User: The target is the tautomerase cis-CaaD-like domain-containing protein from Hypocreales.

Target sequence: MPLWNIYHTEGTFASQEIRNKLAQDITKIYSRGENGLPAFYVVVQFIPLPAGHVFVGGEARDEKPFVRLVIQHMAVHSHEGVHMEDFPKQFSDYISATIKPYIADKGYDWEITVTDTQREFWRFNGIAPPPWRSEAERAWARDGRPSEWEGNKE

Starting binder: SNKEYAQEVVSKMREAKKRMNNKELSEEAREAARKEYADLQWDLILIYKYGGGESSEAVKKGLEVIRQPN

In silico complex, binder last:
């Protein structure tokens, strides 16, 4: 599951149309055709914080929006880390390009943190998701919902 | 297989890298290659995060090959 918690100063993403478009653009980078994740795995949450509730460097950020993106992936290597020299930069650059029209191009300040979490604890409606690109996962993608699957031991 | 998919992505990345570094191509063609390379890098990252097993090894080996000069 990609989870994008987008904390922002109230009013930053006031338009439903902008929220729809950004959430859709985020979903597309994961649900890329037959080889991607089921689209419903991608959860995007916009969390507006009231005026006076966002502090950066000890100062309230009411006039200039601040956007904090907290991203989680249920990855098979959550215990091992990824130590390829260009991997974190390439990952971050792709994310930055995806959100650019909505954040950087608007002149907003922003920060991203990304964590990988243990896939073994991942459940959808109480069901452990099937292996990536397995026939069961392809069925989940086609149906747009989780279902019991053969071989599930969890 | 996820291993074969990883190897296919790596092969395409090598080809795109050659085009983005080929100064005989137009700037438009080189820019298109850079975009293709970025999209393929993202695909390779997803393979690594979600594929596991033999696909993860194929990703690691592919990154070593991609770093070599063409």

Expert: All structures and binding effects here are computed, and would need confirming by experiment.

User: What does Tyr50→Ala, in the binder's second helix, do?

Expert: Predicted binding is far weaker than for the starting design. Tyrosine lies against the target's Leu37 and Trp132, while alanine keeps Trp132 but loses Leu37. The binder shifts, and its Lys49 loses a backbone hydrogen bond to the target's Val76. The large ring probably helps seat the helix.

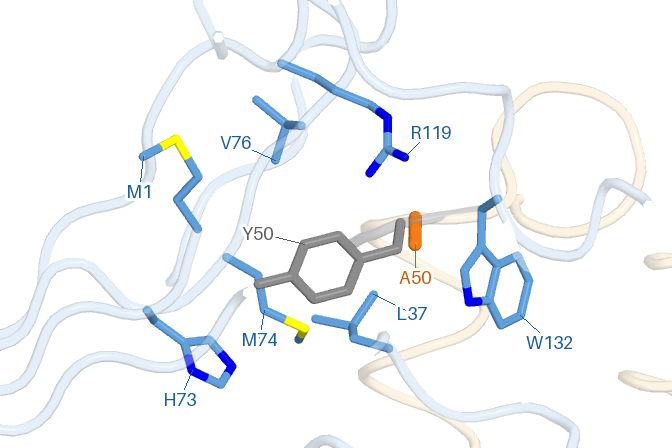
Tyr50→Ala, with the old side chain gray, the new one orange, and target residues including Leu37, Val76 and Trp132 blue. Dashes in these pictures mark polar contacts in a single prediction; the text counts only contacts that most of the models share.

User: And Tyr5→Glu, in the first helix?

Expert: This mutant ranks worse. Tyrosine touches the target's Asn35, Trp132 and Arg133; glutamate reaches only Arg133. It forms a salt bridge there, but an exposed charge pair apparently cannot replace the ring's broader packing.

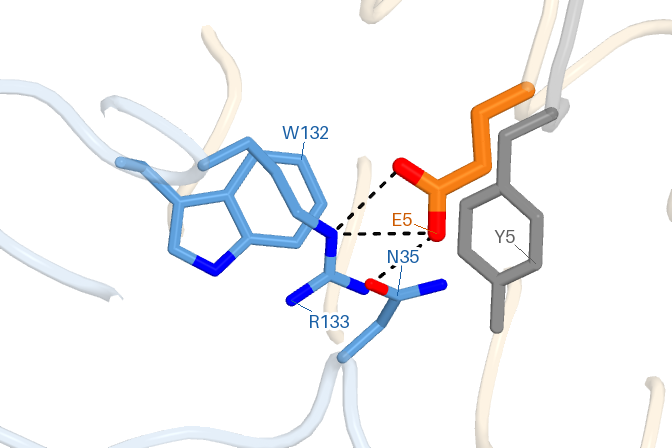
Tyr5→Glu beside the target's Asn35, Trp132 and Arg133.

User: How does Gly51→Gln, in the second helix, fare?

Expert: It comes out far behind in the prediction. Glycine just grazes the target's Trp132, and with glutamine the binder cannot be placed reliably. There may be no room for a long side chain, though that remains a guess.

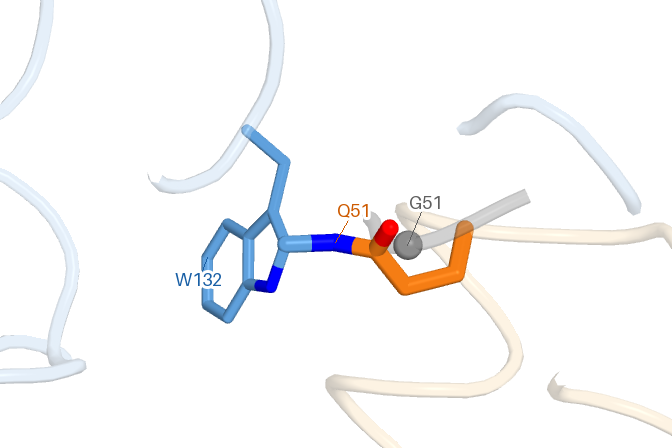
Gly51→Gln near the target's Trp132.

User: What about Gln41→Met, in the same helix?

Expert: Computed binding is about the same. Both side chains rest against the target's Gln90, suggesting that this contact does not need a polar amide.

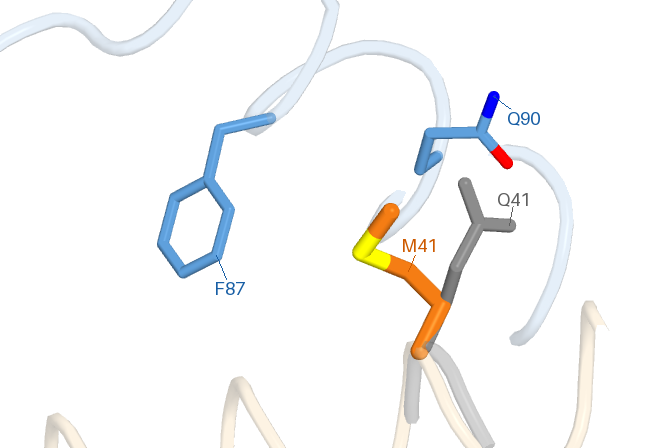
Gln41→Met with the target's Phe87 and Gln90.

User: And Ser1→Asp, at the binder's amino terminus?

Expert: The ranking hardly moves. Either residue only brushes the target's Arg133, so the added negative charge finds no steady partner. The starting design remains the best design so far.

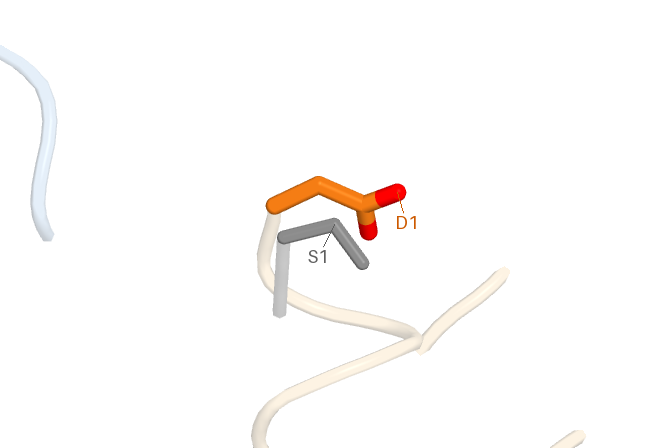
Ser1→Asp, with no target residue near enough to draw.

User: What happens with Ser56→Asn, in the third helix?

Expert: Predicted binding is stronger, making this the best design so far, on which the next mutation builds. Serine has no steady contact, whereas the longer asparagine skims the target's Ser78, Glu80 and Val82. Elsewhere, the binder's Tyr50 gains contact with the target's Ala75. Reaching the loop around Glu80 may help, but such light contacts leave the cause uncertain.

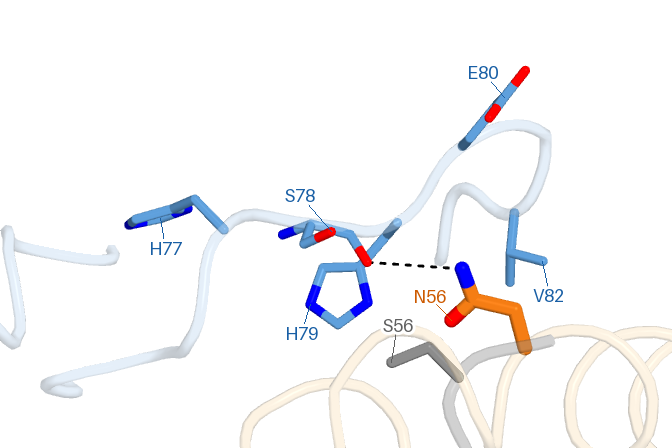
Ser56→Asn by the target loop from His77 to Val82.

User: How about Trp42→Met, in the second helix?

Expert: Computed binding goes down. Tryptophan nestles among the target's Ile29, Tyr30, Phe91, Tyr94 and Ile95, and hydrogen-bonds to the Ile29 backbone. Methionine loses that bond, along with Tyr30 and Ile95. This pocket seems to suit a broad ring carrying a hydrogen-bond donor.

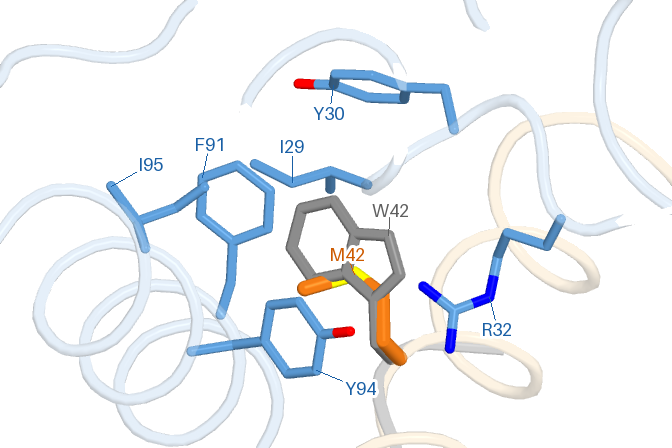
Trp42→Met among the target's Ile29, Tyr30, Phe91, Tyr94 and Ile95.

User: What does Tyr50→Leu do?

Expert: It ranks worse than the best design so far. Leucine keeps the target's Leu37 and Trp132, but trades Met1 and Ala75 for Met74. The binder's Lys49 also loses its hydrogen bonds to the target's His73 and Val76. As with alanine, a nonpolar side chain seems insufficient without the ring's shape.

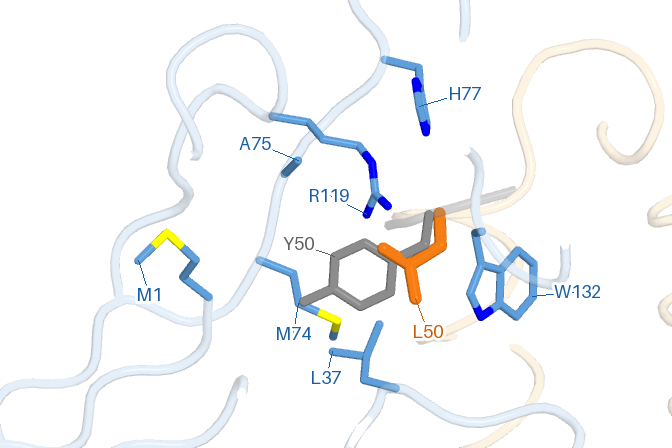
Tyr50→Leu with the target's Met1, Leu37, Met74, Ala75 and Trp132.

User: And its neighbor, Lys49→Met?

Expert: The mutant comes out behind in the prediction. Lysine forms a salt bridge with the target's Asp116 and a hydrogen bond to His73. Methionine loses both, and its backbone bond moves from the target's Val76 to His77. It picks up the target's Phe87, but the charged tip appears to be worth more.

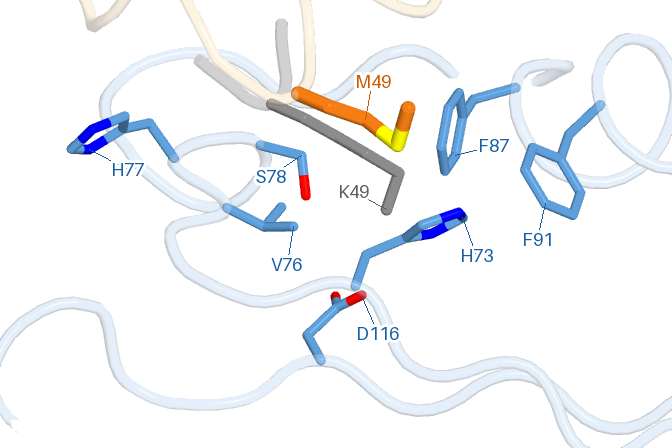
Lys49→Met with the target's His73, Val76, His77, Phe87 and Asp116.

User: What about Tyr50→Glu?

Expert: Computed binding goes down sharply. Glutamate still touches the target's Leu37 and Trp132 and adds a salt bridge to Arg119, yet the binder's Lys49 again loses its bonds to the target's His73 and Val76. Every replacement for this ring disturbs that neighbor, and a charge among nonpolar residues probably adds a cost.

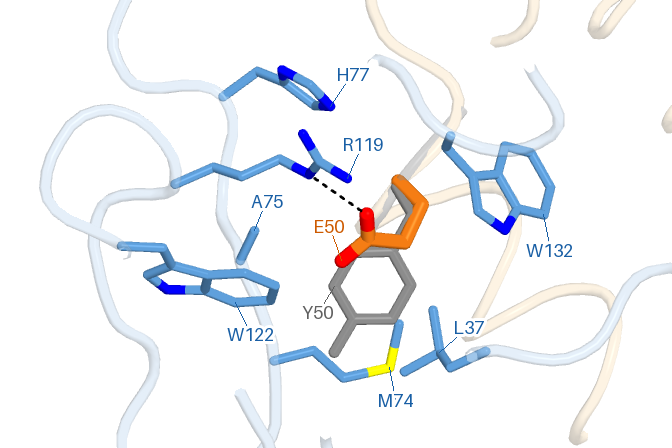
Tyr50→Glu with the target's Leu37, Met74, Arg119 and Trp132.

User: How does Lys60→Asp, in the third helix, fare?

Expert: Predicted binding is weaker. Lysine lightly touches the target's Val82, while aspartate lies against His83. The binder's Tyr48, Val59 and Leu63 lose contact with the target's His83, Val82 and Phe87, respectively. Aspartate, short and poorly suited to helices, may unsettle this packing.

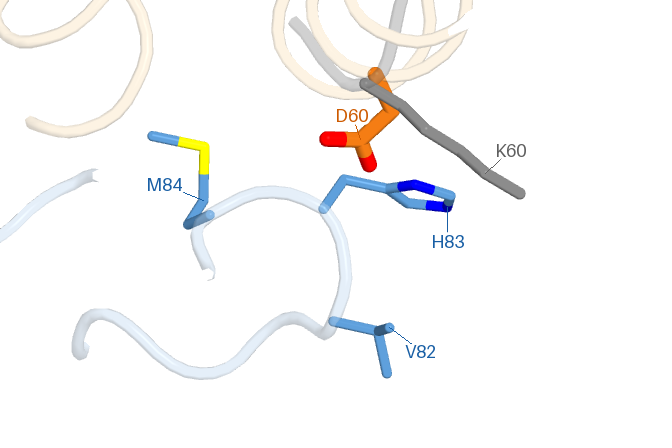
Lys60→Asp beside the target's Val82, His83 and Met84.

User: And Asp39→Ser, in the second helix?

Expert: It ranks about level, so the mutation is not kept. Aspartate hydrogen-bonds to the target's Tyr94 and, through the backbone, to Arg32. Serine gives up Tyr94 but adds a hydrogen bond to Arg32, so the negative charge looks dispensable.

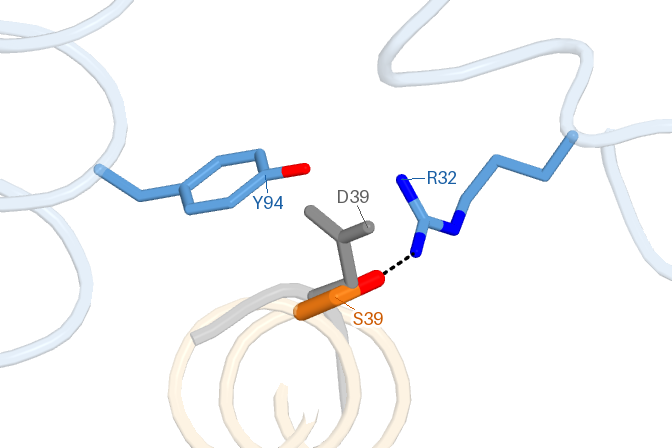
Asp39→Ser with the target's Arg32 and Tyr94.

User: What about Asp39→Leu?

Expert: This one ranks far worse. Leucine touches the target's Arg32 and Tyr94 but bonds to neither. The binder moves, and its Trp42 loses the hydrogen bond to the target's Ile29. Given the serine result, the position seems to need a small polar side chain.

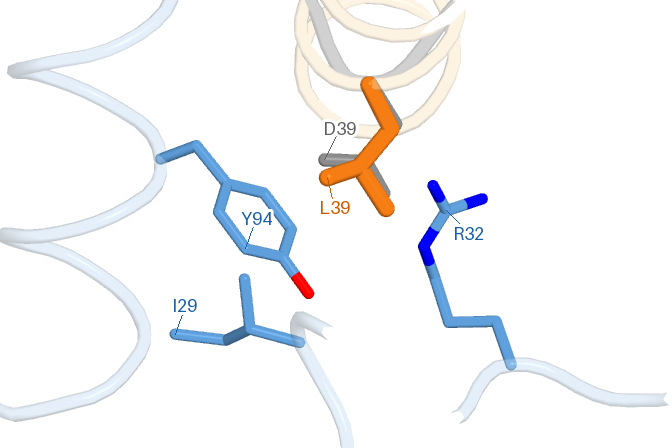
Asp39→Leu near the target's Ile29, Arg32 and Tyr94, with the old binder laid onto the new pose.

User: What does Arg67→Met, in the third helix, do?

Expert: Predicted binding is essentially unchanged. Arginine forms a salt bridge with the target's Asp86, and methionine makes no lasting contact. That bridge, near the binder's tail, apparently contributes little.

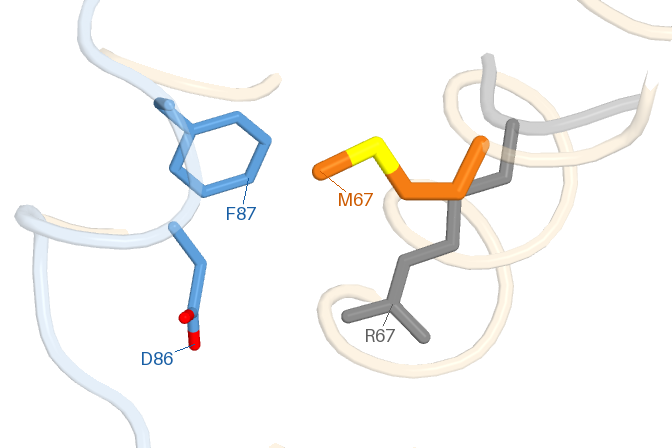
Arg67→Met near the target's Asp86 and Phe87.

User: And Ser55→Val, in the same helix?

Expert: It comes out ahead in the prediction and becomes the best design so far, with Asn56 retained. Neither serine nor valine steadily touches the target. The binder's Lys60 gains the target's Gly81, while its Tyr50 loses Ala75. These small changes do not explain the gain.

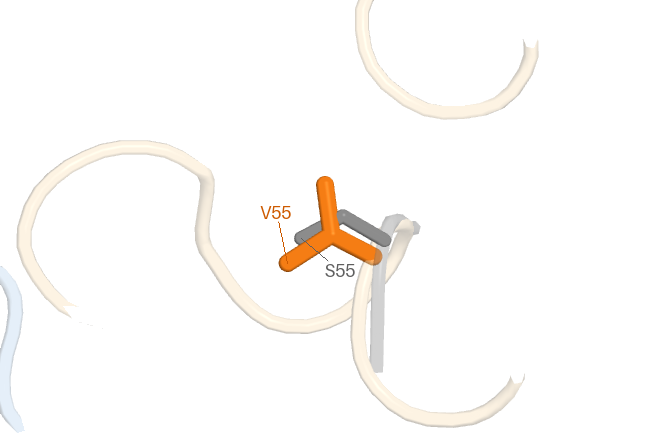
Ser55→Val, with no target residue within drawing range.

User: How about Leu44→Gly, in the second helix?

Expert: Computed binding goes down steeply. Leucine rests on the target's Phe87, which glycine cannot reach. The binder's Ile45 also loses the target's Met84, and its Tyr48 loses His83 and a hydrogen bond to the Val82 backbone. Glycine probably both leaves a gap and loosens the helix.

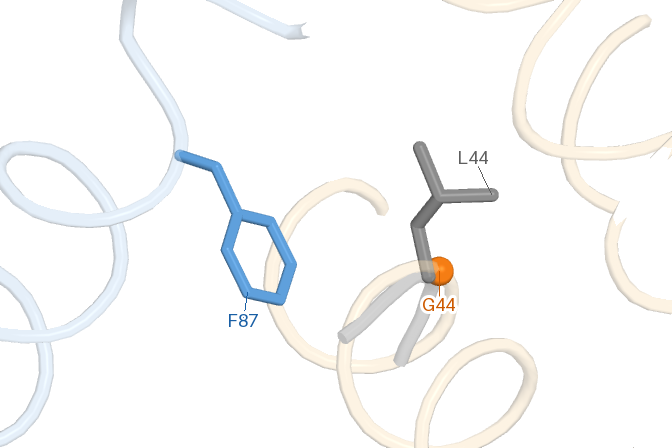
Leu44→Gly beside the target's Phe87.

User: Which design is best overall?

Expert: The one carrying Ser56→Asn and Ser55→Val, which ranks far better than the start and has a confidently predicted interface. In this model, its Asn56 hydrogen-bonds to the target's His79.

Final binder: SNKEYAQEVVSKMREAKKRMNNKELSEEAREAARKEYADLQWDLILIYKYGGGEVNEAVKKGLEVIRQPN

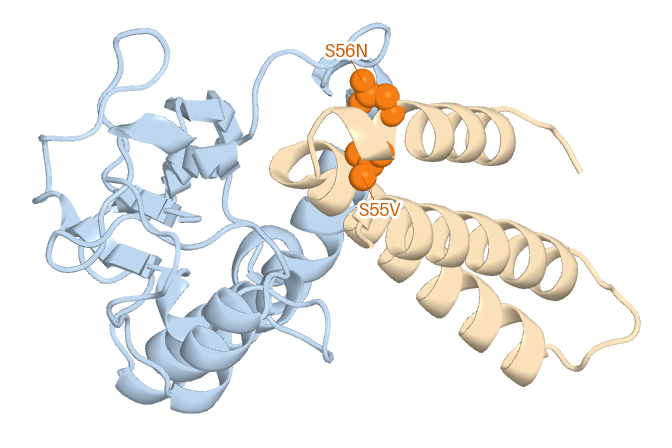
The final complex, with the target pale blue, the binder pale orange and the side chains that differ from the start as orange spheres.

User: What does this target want from a binder?

Expert: The predictions favor an interface carried mainly by the binder's second helix. Trp42 fills the target's pocket around Ile29 and Phe91, Leu44 covers the target's Phe87, and Lys49 offers a positive charge to the target's Asp116. The binder's Tyr50 and Tyr5 lay aromatic rings against the target's Trp132. Its Ile45 and Tyr48 also pack extensively, though neither is tested by mutation.

Elsewhere on the binder, the predictions favor a small polar residue at 39, glycine at 51, valine at 55, asparagine at 56 and lysine over aspartate at 60. Positions 1, 41 and 67 tolerate the replacements tried. They argue against shrinking the large interface side chains, putting leucine at 39 or glutamine at 51, and trading an aromatic ring for a salt bridge.